The binder, a nanobody, covered a patch of helices and loops on a colicin D immunity protein domain-containing protein from Aneurinibacillus. The helices offered tyrosines and small nonpolar side chains bordered by glutamates, while the loops added acidic groups, more tyrosines and a methionine.

Target sequence: MNEEMKKLIQKYLNNEIDIESFSYDFPSLVYDWKHDDVPEEIVDAVGDISEACCNYEPNDDIRAEDEMYLNEKQVRKITEEKYNLILNLGKK

Starting nanobody: EVQLVESGGGLVQAGGSLRLSCAASGSIYIIYRMGWYRQAPGKQRVVVASISMFGGTYYSNSVKGRFTISRDNAKNTVYLQMNSLKPEDTAVYYCWLKDAYFNHYWGQGTQVTVSS

This is the structural model for those sequences.
Amino acid sequence: MNEEMKKLIQKYLNNEIDIESFSYDFPSLVYDWKHDDVPEEIVDAVGDISEACCNYEPNDDIRAEDEMYLNEKQVRKITEEKYNLILNLGKK
Amino acid sequence: EVQLVESGGGLVQAGGSLRLSCAASGSIYIIYRMGWYRQAPGKQRVVVASISMFGGTYYSNSVKGRFTISRDNAKNTVYLQMNSLKPEDTAVYYCWLKDAYFNHYWGQGTQVTVSS
Repeated sequence: MNEEMKKLIQKYLNNEIDIESFSYDFPSLVYDWKHDDVPEEIVDAVGDISEACCNYEPNDDIRAEDEMYLNEKQVRKITEEKYNLILNLGKK
Repeated sequence: EVQLVESGGGLVQAGGSLRLSCAASGSIYIIYRMGWYRQAPGKQRVVVASISMFGGTYYSNSVKGRFTISRDNAKNTVYLQMNSLKPEDTAVYYCWLKDAYFNHYWGQGTQVTVSS
């Protein structure tokens, strides 16, 4: 995960940006990301965060129609869990 | 203006296969998910399958293992390979997409009829 991605996740988790900004910007960073030399477990964790962004749906009525949609709390929880996983994988 | 055009529906015997295609055109923002919903007579429209811009798939339980969704991001096109079709799969199938700004767009629908 590059520094730009890390900074964006931190801003979101620290409430410096909202879910709408995060869910727009993070997938764009991931789509252009060159990760040939990145461990697969990190690539997968980053991918899980970007998938959660793509599944975010703010309209309660629309979200209720399909279990694939996520609310903001679910996106935040996934982002926290996967970001912590990435940090732990970087430890000795 | 966004338009979704479905093709590939028709009449097929139980156990058969069909392949649906849907192309999105117009002033499209980044498409986060594309997929298919279906509506049987007298029932609500329900999700069948969808796929994200990263290739993540979702399938309803009724179609898992029988249907395969795929996507060509360069062509803004989604495909649904439907195998082992059952009479219960008879419905109007609607192409659908969701973009990065939470807009939802729907096709006009294509009829799939599975006879016994």

Residues are numbered sequentially along each chain, not by an antibody scheme. All structures and outcomes here were computed, and none was measured at the bench.

At the start, all three of the nanobody's binding loops met the target. CDR1 contributed Y32 and R33, CDR2 residues between S50 and Y58, and CDR3 residues between W96 and H104. Framework residues Y37 and V47 lay against target D66. Each trial made one or more swaps in the current lead, the best nanobody so far, and was judged against it.

Trial 1 was Y32V/A100P. Y32 had hydrogen-bonded to the backbone of target S23 and Y24 and rested on P27 and C54, while A100 touched target Y24. The result was a large predicted loss. V32 reached only target C54, and P100 stayed on Y24. Valine lacks tyrosine's reach and hydroxyl, a likely cost, although proline may also have strained CDR3.

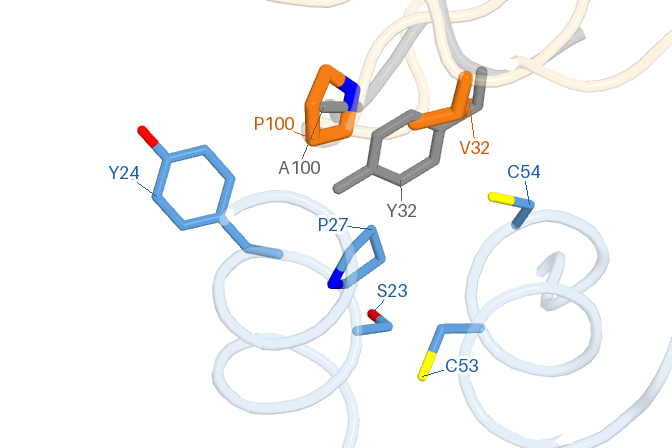
Y32V/A100P, with old side chains in gray, new ones in orange, and target S23, Y24, P27 and C54 in blue. Dashes in these pictures mark polar contacts in a single prediction; some don't hold up in repeat predictions, and the text doesn't count them.

Trial 2 made the single swap A100E, where alanine had sat against target Y24. Predicted affinity decreased sharply. E100 still met Y24, but binder F102 lost target E20, and binder S50 and W96 lost target M68. A longer, negatively charged side chain probably suited this acidic surface poorly.

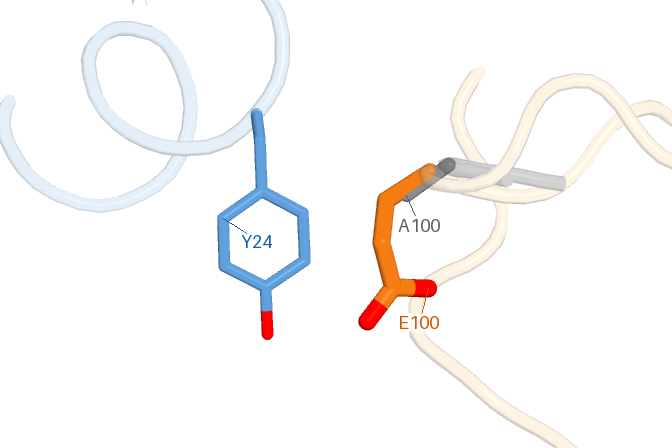
A100E beside target Y24.

In trial 3, Y101R/N103R replaced a tyrosine lying on target Y24 and an asparagine with no lasting target contact. The pair was predicted to weaken binding. R101 kept the Y24 contact, R103 found no steady partner, and binder V47 left target D66. These small changes did not explain the loss or show which swap caused it.

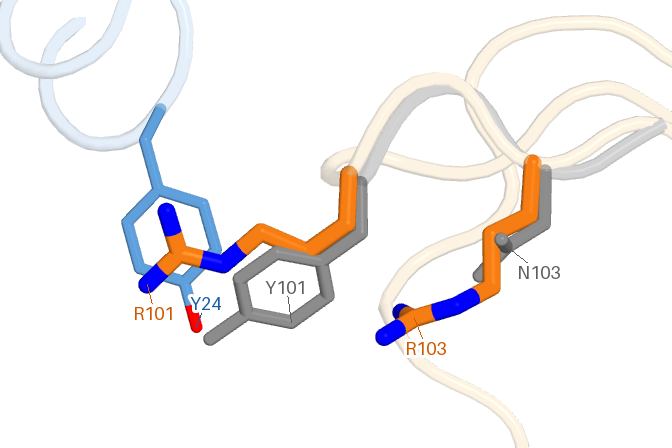
Y101R/N103R with target Y24.

Trial 4 combined M53L/F102Y. M53 had touched target Y31 and C54, and F102 had lain against target E20, Y56 and P58. The predicted effect was positive, and this variant became the current lead. L53 touched only Y31, while Y102 kept the ring's packing and added a hydrogen bond to target S23. That bond may have outweighed packing lost on target D66 and M68, though this trial could not separate the swaps.

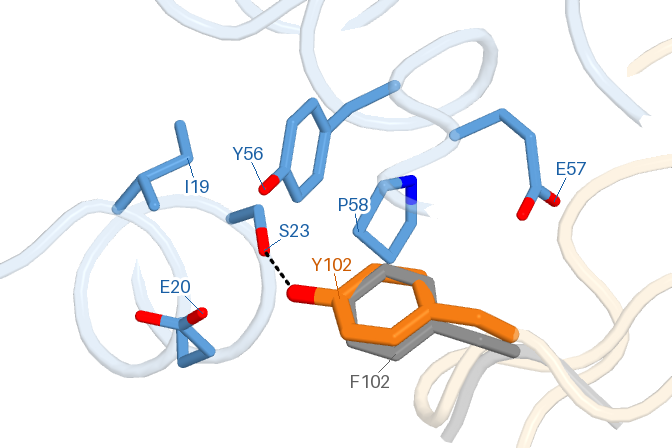
F102Y among target E20, S23, Y56 and P58.

Trial 5 tried F54Y/A100I. F54 had nestled among target P27, V30, Y31, S50 and C54, with A100 against target Y24. The swaps were predicted to destabilize the complex severely. The binder could not be placed reliably, so its new contacts were unknown. Both side chains grew, and either might have crowded its site.

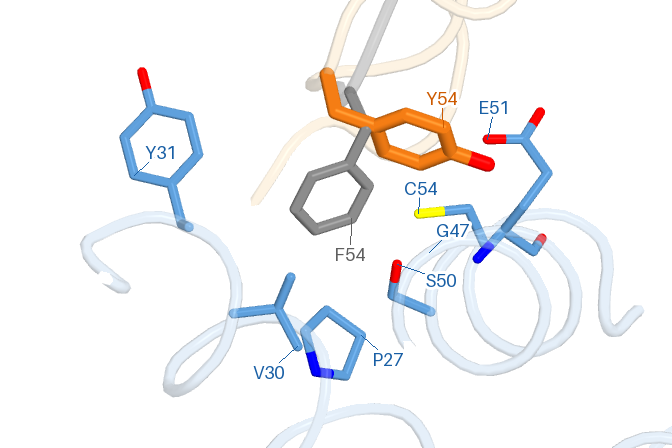
F54Y, with the variant laid onto the earlier design's pose, near target P27, V30, Y31, S50 and C54.

Trial 6, F54M/G56I, changed the same phenylalanine and a glycine that only grazed target E51. Predicted affinity decreased. I56 lay against E51, but M54 kept only target V30 and S50, giving up P27, Y31 and C54. A flexible chain probably covered this mostly nonpolar pocket less well than a flat ring, although losing the glycine may also have mattered.

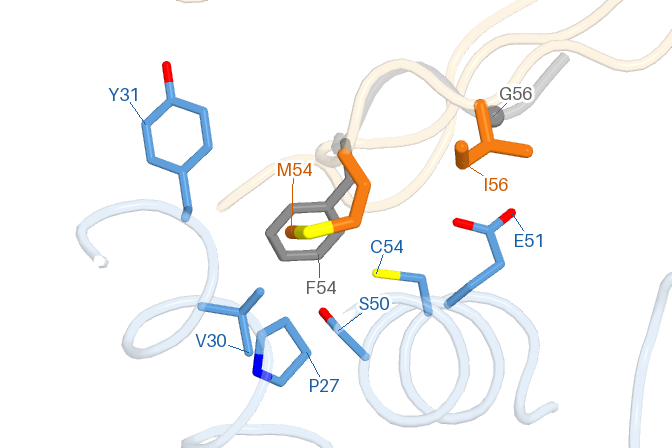
F54M/G56I with target P27, V30, Y31, S50, E51 and C54.

Trial 7 introduced R33Q/H104R. R33 had formed a salt bridge with target E51, hydrogen-bonded to N55 and touched M68. H104 had hydrogen-bonded to target E57 and leaned on I62 and Y69. The predicted effect was strongly negative. No trustworthy arrangement of the complex emerged, and with two well-connected residues changed together, the cause stayed open.

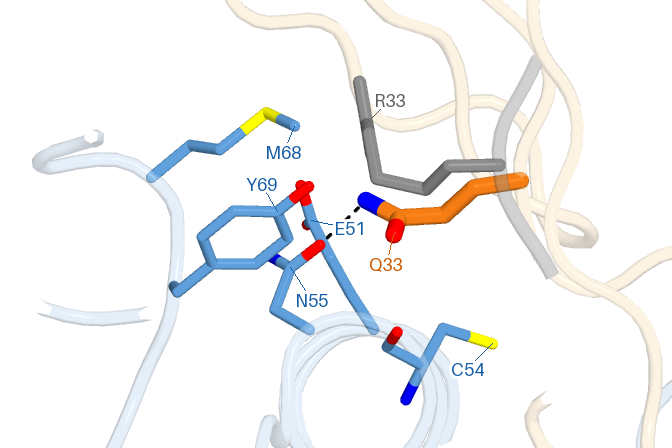
R33Q near target E51, N55 and M68.

In trial 8, S52G replaced a serine that hydrogen-bonded to target E51. This was predicted to weaken binding. G52 hardly reached E51, and binder Y58 lost a hydrogen bond to target E67. The serine's hydroxyl probably helped hold CDR2 against the target, and glycine may also have loosened the loop.

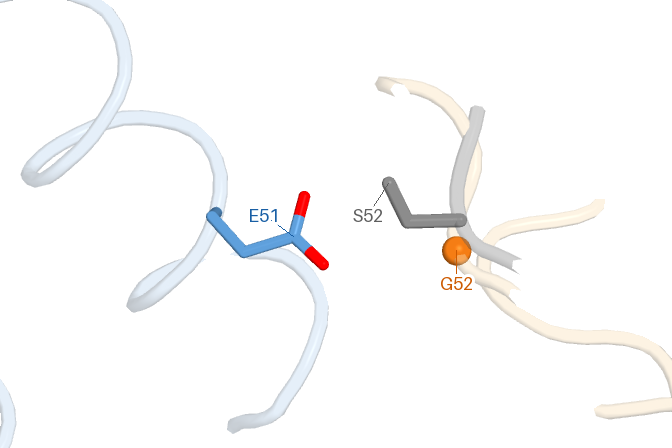
S52G beside target E51.

Trial 9 was F54Y/Y101F, altering the ring in the pocket around target V30 and Y31 and the ring on target Y24. A large predicted loss followed. The binder's position was too uncertain to read contacts from. One ring gained a hydroxyl and the other lost one, and their effects could not be told apart.

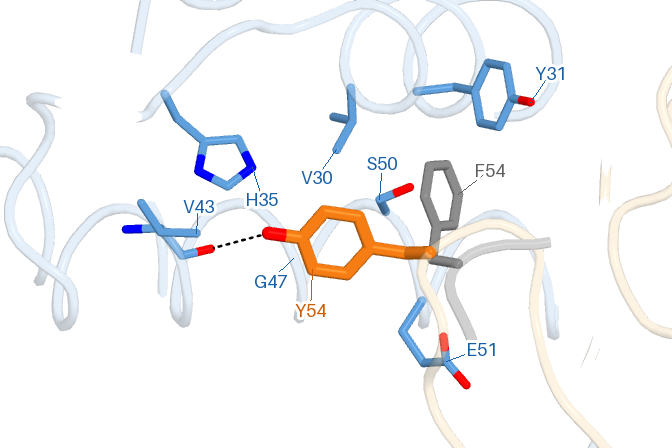
F54Y with target V30, Y31, G47 and S50.

Trial 10 made S50F/Y101F. In the current lead, binder S50 just brushed target M68, and Y101 rested on target Y24. Predicted affinity decreased steeply. Again there was no dependable model of the complex. A bulky ring may not have fitted where serine had been, but Y101F could not be ruled out.

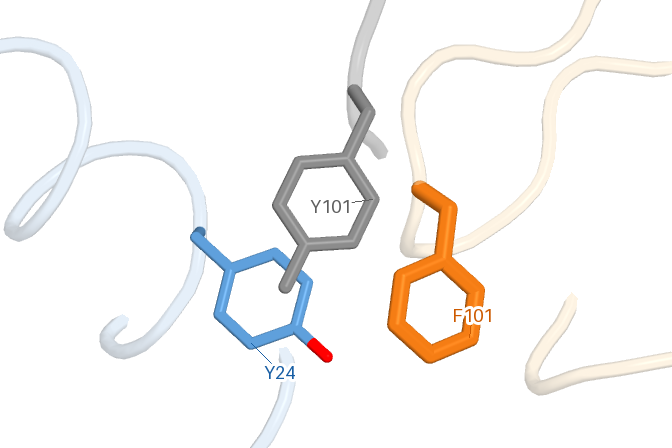
Y101F beside target Y24.

Trial 11, F54Y/Y102K, changed the pocket phenylalanine and the tyrosine that lay on target E20, Y56 and P58 and bonded to S23. It was predicted to weaken binding greatly. Y54 stayed in the pocket, hydrogen-bonding to target S50 and the P27 backbone. K102 kept the S23 bond but lost E20. Binder K98 traded its contacts with target C54 and Y69 for a salt bridge to E57. The new polar contacts apparently did not repay the disturbance.

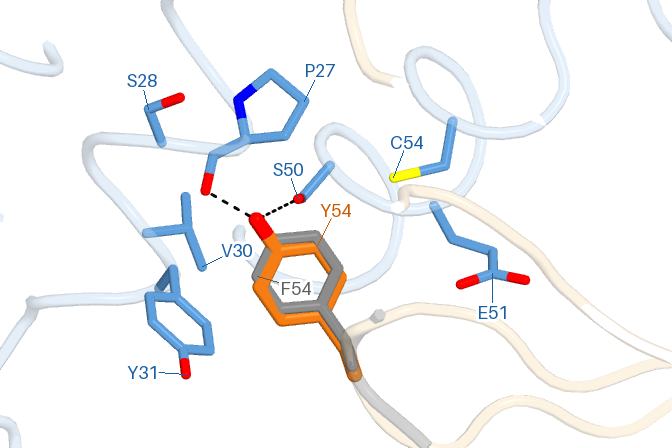
F54Y among target P27, V30, Y31, S50 and C54.

Trial 12 tested S52H/H104F. S52 had hydrogen-bonded to target E51, and H104 to target E57 while touching I62 and Y69. The outcome was a heavy predicted loss. The new contacts could not be assigned with confidence. Phenylalanine cannot replace histidine's side-chain hydrogen bond, and histidine may have been too large for the serine's place, so either swap could have contributed.

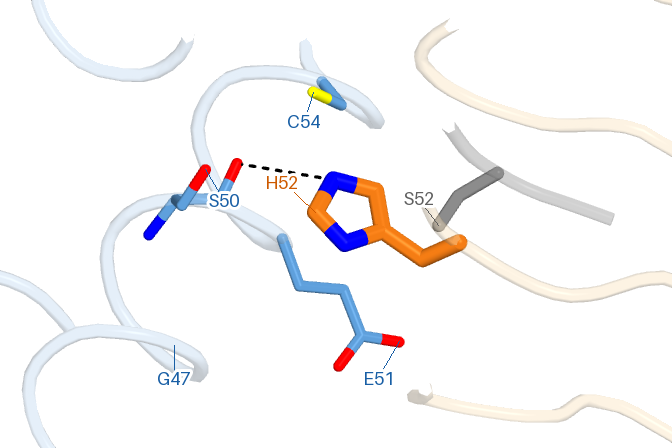
S52H near target G47, S50, E51 and C54.

Trial 13 made R33M alone, replacing the arginine that paired with target E51 and contacted N55 and M68. The swap was predicted to stabilize the complex and was carried into the current lead. M33 settled against target C54, N55, M68 and Y69. Binder Y37 and V47 gained packing on target D66, and V47 on M68 too. The salt bridge was thus dispensable, perhaps because methionine filled the space without the cost of stripping water from a charge.

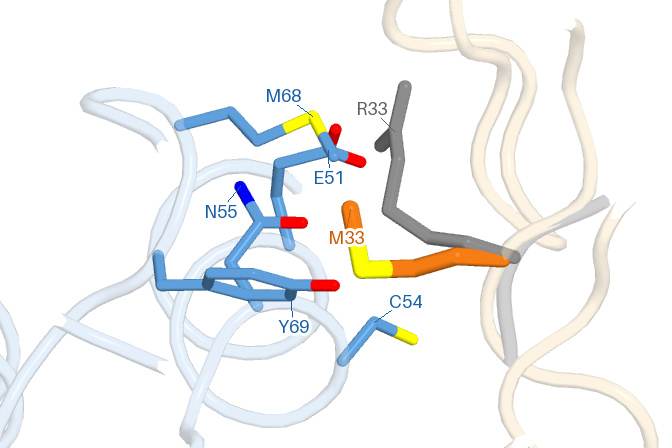
R33M with target E51, C54, N55, M68 and Y69.

In trial 14, L53A/F54Y changed the leucine on target Y31 and its neighbor in the pocket. The predicted effect was strongly negative. A53 had no steady contact, and Y54 bonded to the backbone of target P27 but lost V30 and S50. Binder M33 also left target Y69. Reduced nonpolar packing by both CDR2 residues was a plausible cause.

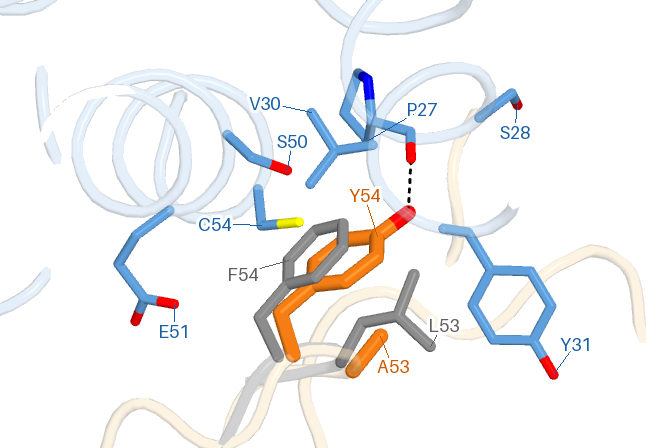
L53A/F54Y near target P27, V30, Y31, S50 and C54.

Trial 15, L53M, restored the starting residue where leucine touched target Y31. Predicted affinity was essentially unchanged, and the current lead kept leucine. M53 regained target C54, while binder M33 lost target Y69. Either nonpolar chain seemed to serve, which suggested that F102Y had supplied the gain in trial 4, although position 33 had changed since then.

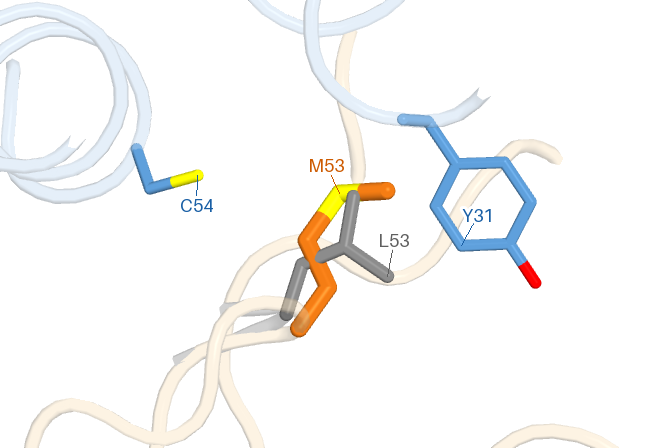
L53M beside target Y31 and C54.

Trial 16 combined S50T/Y101R. Binder S50 now lay against target M68, and Y101 against target Y24. The pair was predicted to strengthen binding, and both swaps entered the current lead. T50 only skimmed M68 and R101 stayed on Y24, while binder V47 and W96 lost target M68 and M33 lost target Y69. The contacts did not explain the gain. Arginine might suit the acidic surface, but Y101R had also been part of the loss in trial 3, so neither swap could be credited alone.

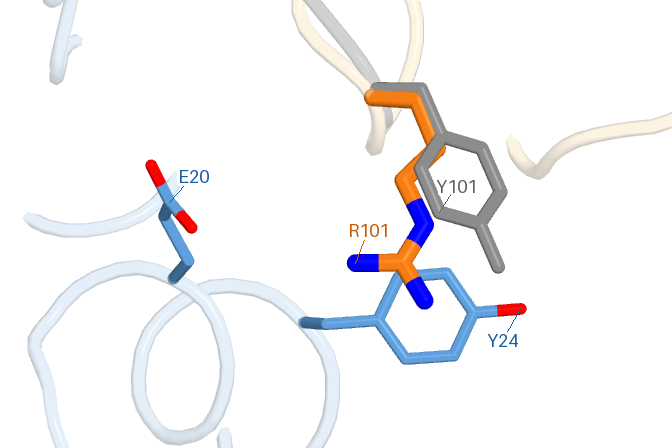
Y101R with target E20 and Y24.

Trial 17 tried Y102W, enlarging the ring that rested on target E20, Y56 and P58 and hydrogen-bonded to S23. The predicted effect was about neutral, so tyrosine stayed. W102 kept the packing and bonded to the backbone of target Y56 instead of S23. The site appeared to accept either aromatic ring bearing a hydrogen-bond donor.

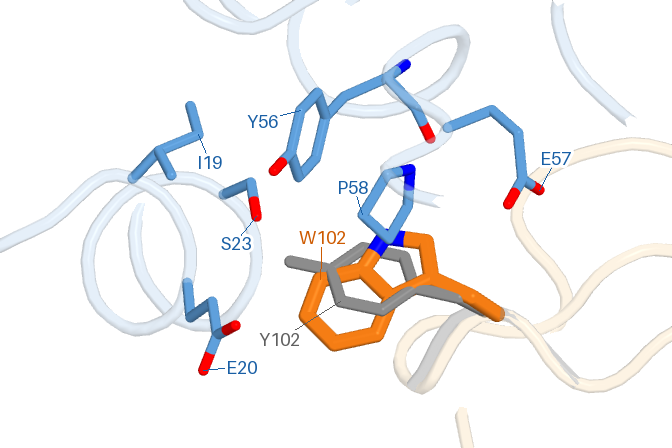
Y102W among target E20, S23, Y56 and P58.

Trial 18, S52A/R101Q, replaced the serine bonded to target E51 and the arginine on target Y24. It gave a predicted loss. Q101 still met Y24, but A52 made only glancing contact with target E51, C54 and N55. Binder F54 shifted from target P27, Y31 and S50 toward G47. As in trial 8, the missing hydroxyl may have unsettled CDR2, though R101Q also removed a charge.

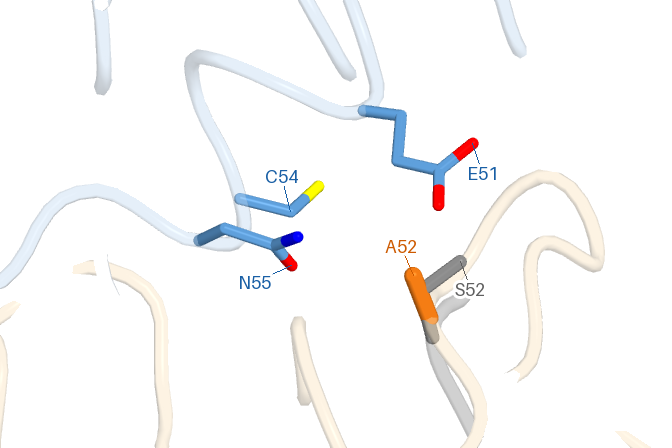
S52A near target E51, C54 and N55.

Trial 19 made F54Y by itself, at the ring surrounded by target P27, V30, Y31, S50 and C54. It was predicted to destabilize the complex. Y54 touched only target V30 and G47, and the backbone of binder G56 lost its hydrogen bond to target E51. The pocket probably accommodated the extra hydroxyl poorly. That fitted the predicted losses of every variant carrying F54Y, even those in which the tyrosine found a hydrogen-bond partner.

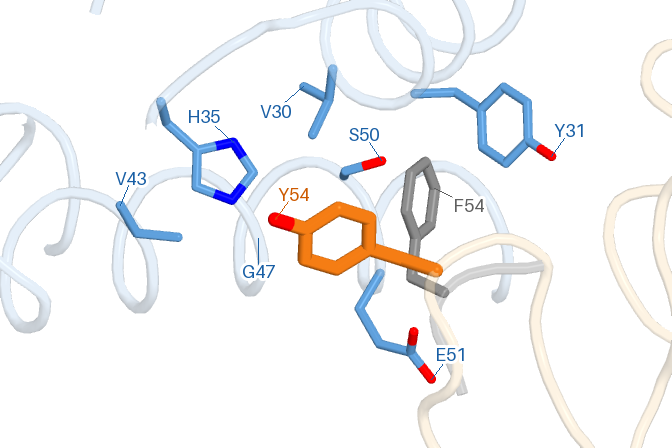
F54Y with target V30, Y31, G47, S50 and E51.

The best design overall came from trial 16. It carried R33M/S50T/M53L/Y101R/F102Y and showed a large predicted gain over the start, with a confidently modelled interface.

Final nanobody: EVQLVESGGGLVQAGGSLRLSCAASGSIYIIYMMGWYRQAPGKQRVVVATISLFGGTYYSNSVKGRFTISRDNAKNTVYLQMNSLKPEDTAVYYCWLKDARYNHYWGQGTQVTVSS

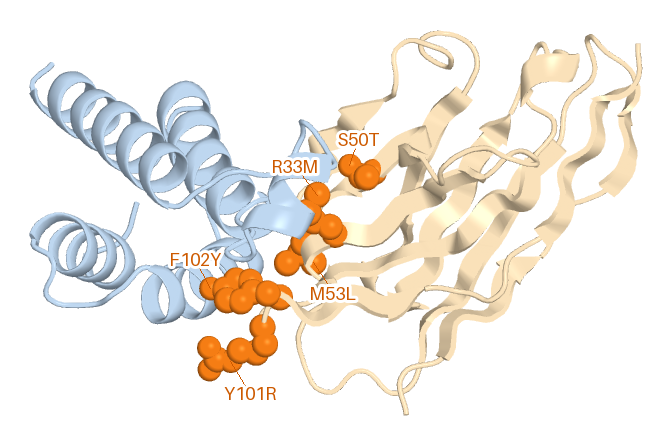
The whole final complex, with the target in pale blue, the binder in pale orange, and side chains that differ from the start as orange spheres.

Against this target, the predictions favored phenylalanine at binder position 54, filling the pocket of target P27, V30, Y31, S50 and C54. Beside it they favored serine at 52, bonded to target E51, and either leucine or methionine at 53, on target Y31. Methionine was preferred to arginine at 33. At 102, tyrosine or tryptophan combined packing on target E20, Y56 and P58 with a hydrogen bond. Binder T50 and R101 were favored as a pair.

The favored interface also kept binder Y32 and K98 bonded to the target backbone, H104 bonded to target E57, and a small alanine at 100 against target Y24. Of these, only position 100 was tested alone. The predictions argued against tyrosine at 54, glutamate at 100 and removing the hydroxyl at 52. Less firmly, since they came in paired swaps, they also disfavored methionine at 54 and bulky residues at 50, 52 and 100. Overall, a side chain's fit to its site seemed to count for more than an added hydrogen bond or salt bridge.